Mutations in an antibody Fv against an Agrobacterium vitis DUF1376 protein

The target was a DUF1376 domain-containing protein from Agrobacterium vitis.

Target sequence: MSKRLAYHRRYHAEALEGFRGLTLEQRGAYQTILDLIYDNGGPLEYRERWLAGQLNCSVRKARSLVTDLVELGKLYVSDDHMIANRRADIELLDARAVYDATSRAAAEREERKRATKHTDFAPAGRHRKN

Starting Fv, with VH and VL each numbered sequentially: VH: QVQLVQSGAEVKKPGSSVKVSCKASGYTFAFATVHWVRQAPGQGLEWMGEIFPVKGRTDYNQRFKGRVTITADESTSTAYMELSSLRSEDTAVYYCARQIPGVYNNLDIWGQGTLVTVSS VL: DIVMTQTPLSLSVTPGQPASISCRSSQSLLDDYGTELLHWYLQKPGQSPQLLIYEASNRASGVPDRFSGSGSGTDFTLKISRVEAEDVGVYYCMQTLQAPPTFGQGTKLEIK

The two are predicted to dock like this:
């Protein structure tokens, strides 16, 4: 099960370097597909009609844009036929690690509350990292 | 399982051509680059060229001076390398190898190799 | 073309002892994203090459942790902490920063 990533760090100079050599349409498709990957919490099943709808273009145009972005190394198709991005893979793994640590901390705080119930002030809650 | 299976060994005369096949399975052939690398007996590895199958885009090592032609057939998930005007120094084991663009830029899966012997 | 130079070209090691192989490039292998585009392969006797280390320091899937890679720019090292009999073969470094990709001459590892 994939965990949606509502936001991630984005460094403007790195982003601009990543766009170098991309046409306007390629940049638009690249950014939209990255957002779709993050919103999905992982790689996207390659469905051309669906993707064309997301990009608001013809199926032929969507196929061409994906093909170009894969050739340029901006996207890749994994062994299980999913569209993915290396940077997004890393960001999603980092976000998942933070989520798991936060959830463990919350579970540990609840267990400690049950164990020490009557005399302890409720601990300050742990929070999700921004 | 991801694998690349190459055609069998060949014996050729100087001046002729050879075409080696590389059949892929276990991954999306169209969207991964296939590279060709050769190794002469007792020698190191030499990159010959590559193809991105879905676009048919090729890139060649200029050391072969246009003697190499690389093609791909998506319907059979097979890449081909043809080397023309063969010379005795073209005797080598020829490998195909896969690269997924944008994923680490390495050759992670290799075929078993095809020995091509060029002798008169 | 980027020239890749390996040293030593041959290495004879007692089982259980460490081994170290150097690879030097004629120019920096650092890409625009801070990645070192240097990879290590092992070709065991009678086999095709197999990926050991990618991007200077990352072990490929299934590669034992006794293998490690390090280095940056033009100077890279592959280390084997404890050599085993199955490690016999020829080790190659390869750069993928510029076409054509180029390999080092290879380092033959043998067991004493």
């Amino acid at each position: 099960m994939s965990k949606r990533l509502a936001y991630h760090r984005r460094y403007h100079a790195e982003a601009l370097e990543g766009f170098r050599g991309l046409t306007l349409e390629q940049r638009g498709a690249y950014q939209t597909i990255l957002d779709l990957i993050y919103d999905n919490g992982g790689p996207l099943e390659y469905r051309e009609r669906w993707l064309a709808g997301q990009l608001n273009c013809s199926v032929r145009k969507a196929r061409s844009l994906v093909t170009d972005l894969v050739e340029l190394g901006k996207l890749y198709v994994s062994d299980d036929h999913m569209i993915a991005n290396r940077r997004a893979d890393i960001e999603l793994l980092d976000a998942r690690a933070v989520y798991d640590a936060t959830s463990r901390a919350a579970a540990e705080r609840e267990e400690r509350k049950r164990a020490t119930k009557h005399t302890d002030f409720a601990p300050a809650g742990r929070h999700r990292k921004n | 399982q991801v694998q690349l299976v190459q055609s069998g060994a060949e014996v050729k005369k100087p001046g002729s051509s050879v075409k080696v096949s590389c059949k892929a399975s276990g991954y999306t052939f169209a969207f991964a680059t296939v590279h060709w690398v050769r190794q002469a007996p007792g020698q190191g590895l030499e990159w010959m060229g590559e193809i991105f199958p879905v676009k048919g885009r090729t890139d060649y090592n200029q050391r072969f001076k246009g003697r190499v032609t690389i093609t791909a057939d998506e319907s059979t998930s097979t890449a081909y390398m043809e080397l023309s005007s063969l010379r005795s120094e073209d005797t080598a084991v020829y490998y195909c190898a896969r690269q997924i663009p944008g994923v680490y830029n390495n050759l992670d899966i290799w075929g078993q190799g095809t020995l091509v012997t060029v002798s008169s | 073309d980027i020239v890749m130079t390996q040293t030593p070209l041959s290495l004879s090691v007692t089982p259980g002892q460490p081994a170290s192989i150097s690879c030097r490039s004629s120019q920096s292998l650092l890409d625009d994203y801070g990645t070192e585009l240097l990879h290590w392969y092992l070709q065991k006797p009678g086999q095709s090459p197999q990926l050991l280390i990618y991007e200077a320091s990352n072990r490929a899937s299934g590669v034992p942790d006794r293998f490690s890679g390090s280095g940056s720019g033009t100077d890279f090292t592959l280390k084997i902490s404890r050599v085993e009999a199955e490690d016999v073969g020829v080790y190659y470094c390869m750069q993928t920063l510029q076409a054509p990709p180029t390999f080092g001459q290879g380092t033959k590892l043998e067991i004493k």

All structures and outcomes described here were predicted by a structural model and, though plausible, have not been verified by experiment.

1. VH Y104→R, in CDR-H3, left predicted binding essentially unchanged from the starting design. The tyrosine had rested against target R86, whereas the arginine found no stable partner, perhaps because the two positive charges avoided each other. Nearby, VH P101 took over the packing against target Y76 from VH I100 and V103, and VL D32 no longer sat close to the like-charged target E17. These gains and losses may have cancelled out, and the starting design remained the incumbent.

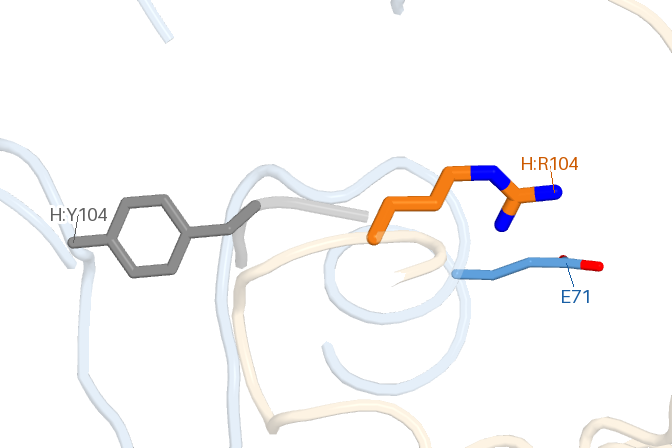
VH Y104→R is shown with target E71, the old binder laid onto the new pose, with the old side chain in gray, the new one in orange and the target residue in blue. Dashes in these pictures mark polar contacts in a single prediction; the text goes by what most predictions agree on, which may be fewer bonds.

2. VH G102→T, also in CDR-H3, reduced predicted binding. The glycine had only grazed target G73 and R86. The threonine settled against target Y76, but the Fv shifted, and VH I100 and V103 lost their hold on that ring. The new contact seems to have been a poor exchange for the hydrophobic packing it replaced, even though VL D32 again moved clear of target E17.

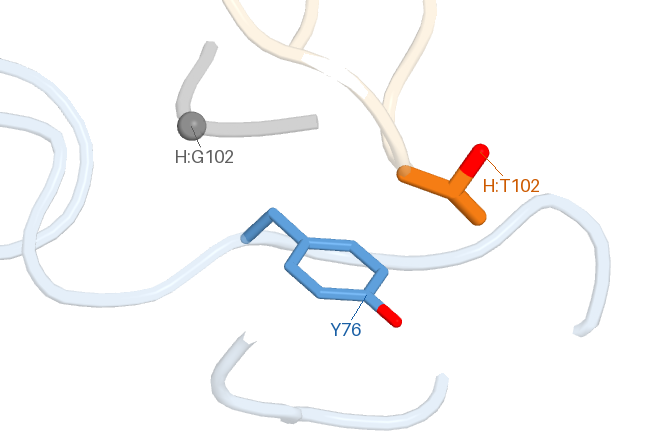
VH G102→T is shown with target Y76, the old binder laid onto the new pose.

3. With VH R57→K + VH P101→Y, in CDR-H2 and CDR-H3, predicted binding was greatly reduced. In the incumbent, VH R57 lay against target E71 and formed a salt bridge with it, while VH P101 lightly brushed target V70, G73, L75 and Y76. The mutant could not be placed reliably, so its contacts are unknown. Lysine keeps the charge but lacks arginine's broad hydrogen-bonding group, and tyrosine adds bulk while removing proline's restraint on the loop. Either mutation could have been responsible.

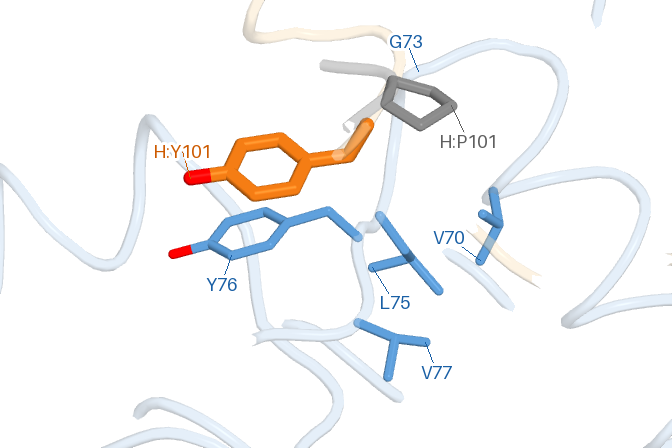
VH P101→Y is shown with target V70, G73, L75, Y76 and V77, the mutant laid onto the earlier pose.

4. VH G102→Y made no appreciable difference to predicted binding. The Fv shifted, and the new ring lay against target V70 and E71. VH G26 gained a backbone hydrogen bond with target D80, VH F31 reached target V66, and VH E74 formed a salt bridge with target R63. In exchange, VH Y27 left target D79, VH F52 left target V70, and VH K55 lost its salt bridge with target D68. A large residue could therefore be accommodated here, but through a rearrangement that brought no net benefit, and it was not kept.

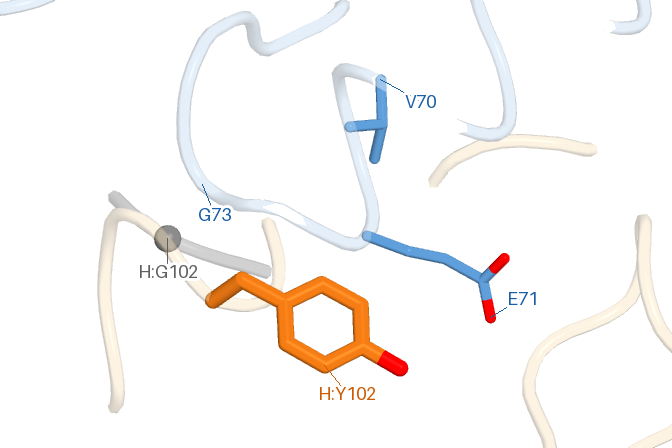
VH G102→Y is shown with target V70, E71 and G73, the old binder laid onto the new pose.

5. VH G102→E sharply reduced predicted binding. No dependable pose emerged, so contacts cannot explain the result. Size alone is an unlikely cause, since tyrosine had been tolerated. One possibility is that the carboxylate was costly to withdraw from water at this site, despite the nearby positive charge of target R86.

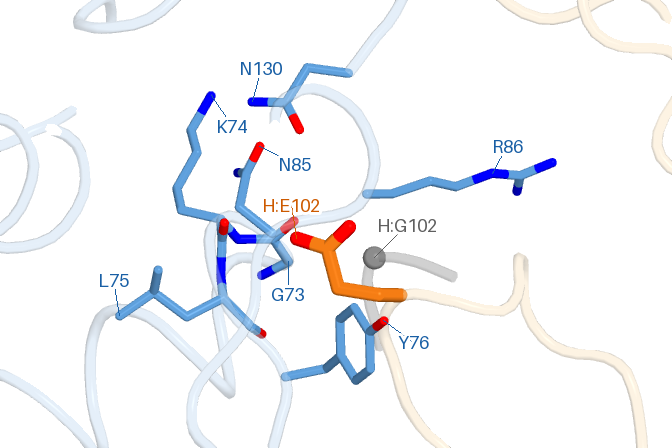
VH G102→E is shown with target residues including G73, K74, Y76 and R86.

6. Predicted binding was reduced by VH Y27→Q + VL E55→D, in CDR-H1 and CDR-L2. The tyrosine had packed against target D79, which the glutamine hardly reached. The shorter VL D55 preserved the salt bridge with target R86, although VH Y104 no longer lay against that arginine. VH T28 gave up its hydrogen bond to target H81 for one to target D79, and leaned on target S78 and D79. The lost aromatic packing may explain the decline, but neither mutation was tested alone.

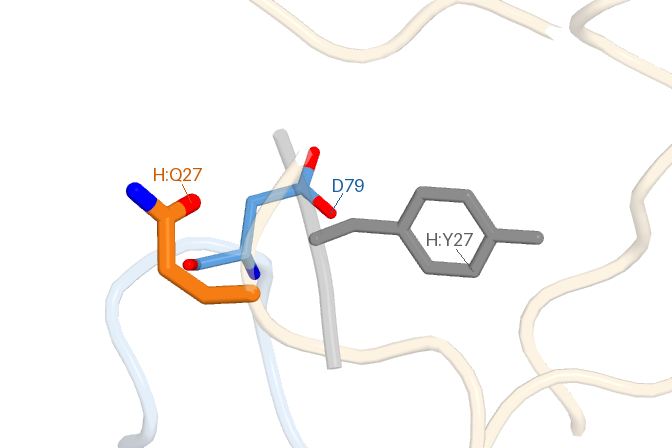
VH Y27→Q is shown with target D79, the old binder laid onto the new pose.

7. After VH T28→S, in CDR-H1, predicted binding was about the same. Serine kept the contact with target V77 but lost the hydrogen bond to target H81, despite retaining a hydroxyl. This suggests that neither that bond nor threonine's methyl group contributed much. The incumbent kept its threonine.

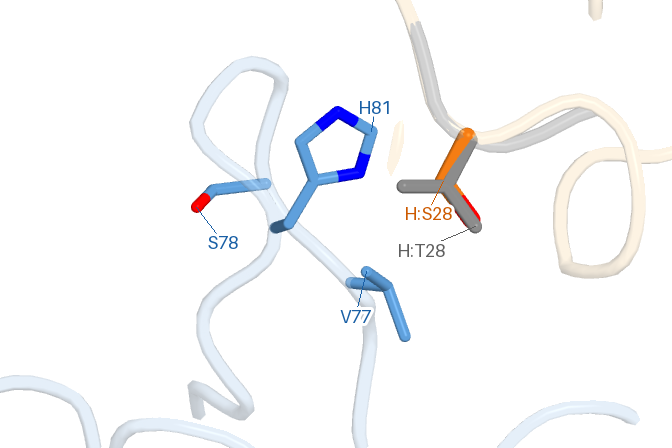
VH T28→S is shown with target V77, S78 and H81.

8. VH Y27→N + VH G102→L produced a large reduction in predicted binding. The first mutation removed the ring that had rested on target D79, and the second put a branched hydrophobic side chain where glycine had skimmed target G73 and R86. The modelled pose was too uncertain to show what replaced those contacts. Both positions had been changed in earlier unfavorable mutants, and the loss cannot be assigned to just one.

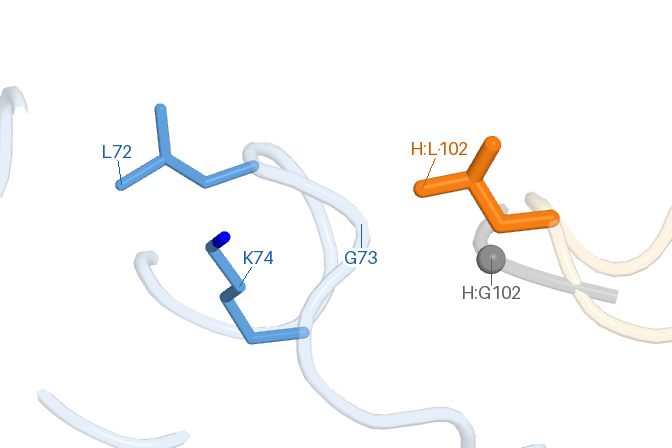
VH G102→L is shown with target L72, G73 and K74.

9. For VH K55→H + VH P101→Q, in CDR-H2 and CDR-H3, predicted binding was greatly reduced. VH K55 had formed salt bridges with target D68 and E71, which lie about a turn apart on a helix. Histidine is shorter and mostly uncharged at neutral pH, so it would be a poor substitute, while replacing the proline may have loosened CDR-H3 beside target Y76. Both explanations are inferences, as the mutant had no reliable placement on the target.

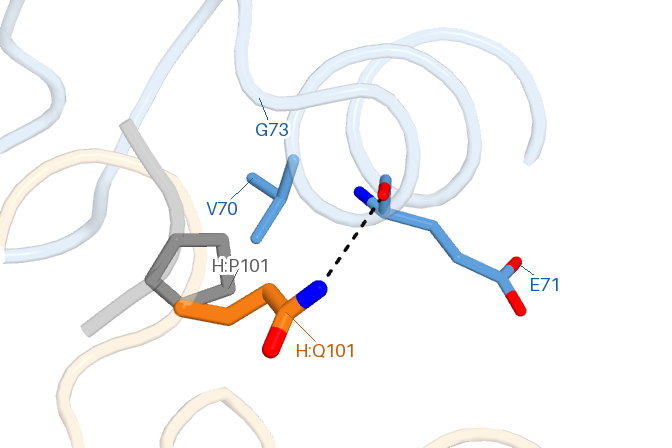
VH P101→Q is shown with target V70, E71 and G73.

10. VH K55→E + VH I100→V, in CDR-H2 and CDR-H3, severely reduced predicted binding. This mutant also lacked a trustworthy pose. In the incumbent's arrangement, the glutamate would face the acidic target D68 and E71, turning attraction into repulsion, and the valine would offer target Y76 less surface than isoleucine had. The charge reversal is the more likely cause on chemical grounds, though it was not isolated.

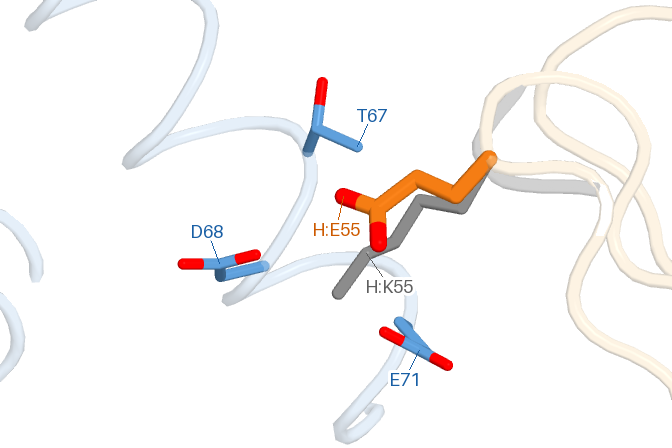
VH K55→E is shown with target T67, D68 and E71, the mutant laid onto the earlier pose.

11. The mutant VH K55→N + VL T35→D, with changes in CDR-H2 and CDR-L1, showed reduced predicted binding. The Fv shifted, and a hydrogen bond from the asparagine to target E71 replaced the lysine's salt bridges with target D68 and E71. VL position 35 had no lasting contact with the target before or after. The lost salt bridges are thus the simpler explanation, although the added negative charge on VL may also have mattered.

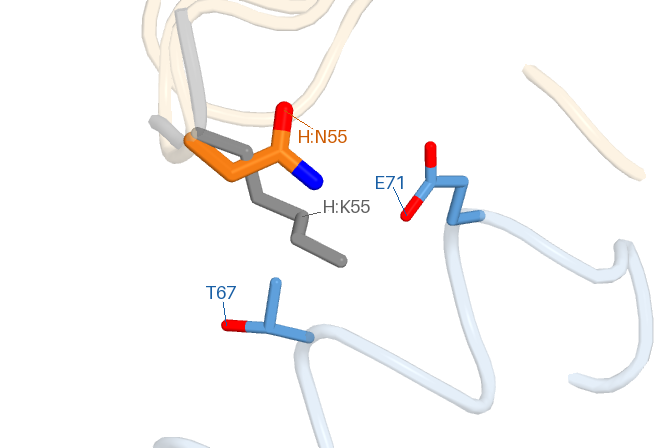
VH K55→N is shown with target T67 and E71, the old binder laid onto the new pose.

12. VH V54→T, in CDR-H2, reduced predicted binding. Threonine has nearly the shape of valine and still sat against target T67, but packing was lost between VH K55 and target E71 and between VH T28 and target V77. Exchanging a methyl for a hydroxyl may have introduced a polar group with no good partner while leaving the branched bulk in place.

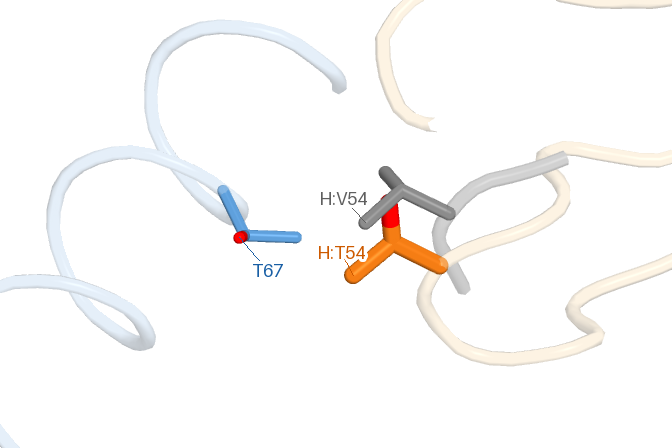
VH V54→T is shown with target T67.

13. VH V54→A improved predicted binding, and this mutant became the incumbent. Alanine made only glancing contact with target T67, where valine had packed. Elsewhere, VH Y27 came away from target D79 and VH Y104 from target R86, so the contacts do not account for the gain. Taken with the threonine result, it suggests that a small nonpolar side chain sits more comfortably beside this helix than a branched one.

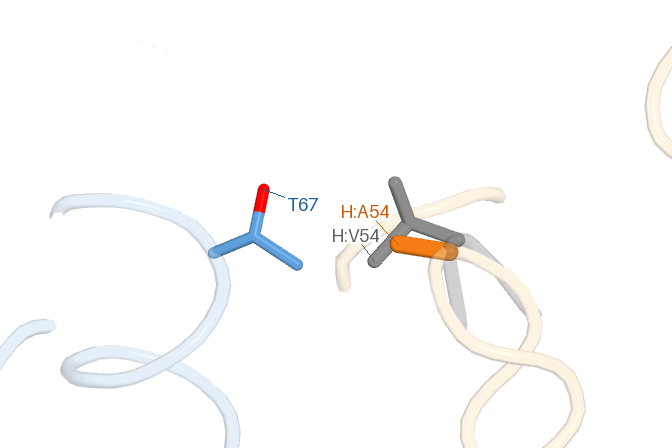
VH V54→A is shown with target T67.

14. Adding VH G26→D + VH F31→L, both in CDR-H1, to the incumbent carrying VH A54 improved predicted binding, and both were kept. The aspartate, like the glycine, only brushed target D79. The leucine retained phenylalanine's contacts with target T67, V70 and V77 but did not pack against target Y46. A smaller aliphatic side chain may fit this largely nonpolar patch better, or the aspartate may have restricted the loop's flexibility. Neither mutation can be credited separately.

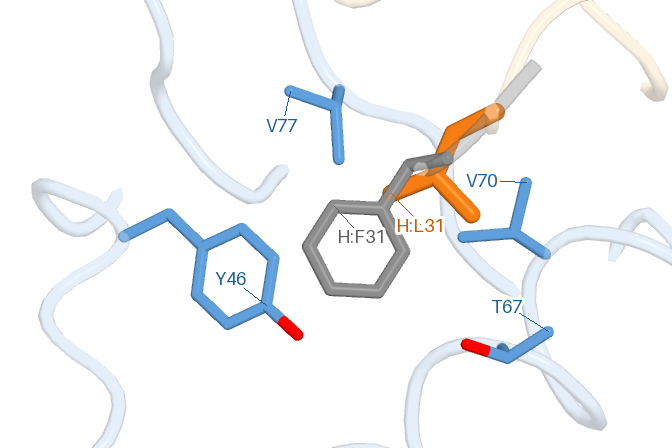
VH F31→L is shown with target Y46, T67, V70 and V77.

The best design overall carried VH G26→D + VH F31→L + VH V54→A. Its predicted binding was greatly improved over the start, and its interface was modelled with moderate confidence.

Final Fv: VH: QVQLVQSGAEVKKPGSSVKVSCKASDYTFALATVHWVRQAPGQGLEWMGEIFPAKGRTDYNQRFKGRVTITADESTSTAYMELSSLRSEDTAVYYCARQIPGVYNNLDIWGQGTLVTVSS VL: DIVMTQTPLSLSVTPGQPASISCRSSQSLLDDYGTELLHWYLQKPGQSPQLLIYEASNRASGVPDRFSGSGSGTDFTLKISRVEAEDVGVYYCMQTLQAPPTFGQGTKLEIK

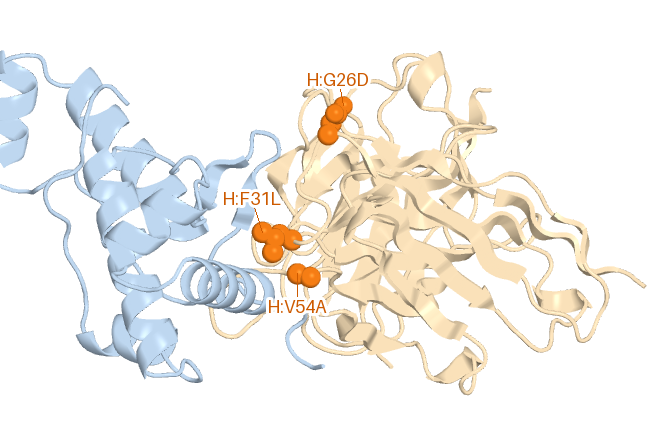
The whole final complex is shown with the target in pale blue, the binder in pale orange and the side chains that differ from the start as orange spheres.

The predictions favor a binder that meets the target's acidic helix with positive charge and covers the adjoining nonpolar surface. In the final model, VH K55 formed salt bridges with target D68 and E71, and VH R57 with target E71. VH L31 covered target T67, V70 and V77, VH F52 lay against target T67, V70 and E71, and the aliphatic VH I100 and V103 held target Y76. Around these, target D79 paired with the basic VH R98 and touched framework VH V2, while target R86 paired with the acidic VL E55 and was again in contact with VH Y104. Several of these positions were never varied, or never alone, so their importance is inferred largely from the structure.

For individual side chains, the predictions favor lysine at VH 55, alanine over valine or threonine at VH 54, and leucine at VH 31 together with aspartate at VH 26. Serine at VH 28, tyrosine at VH 102 and arginine at VH 104 were tolerated without benefit. The predictions argue against threonine or glutamate in place of VH G102. On the less direct evidence of paired mutations, they also argue against neutralizing or reversing the charge of VH K55, replacing VH P101, or exchanging VH Y27 for an amide side chain.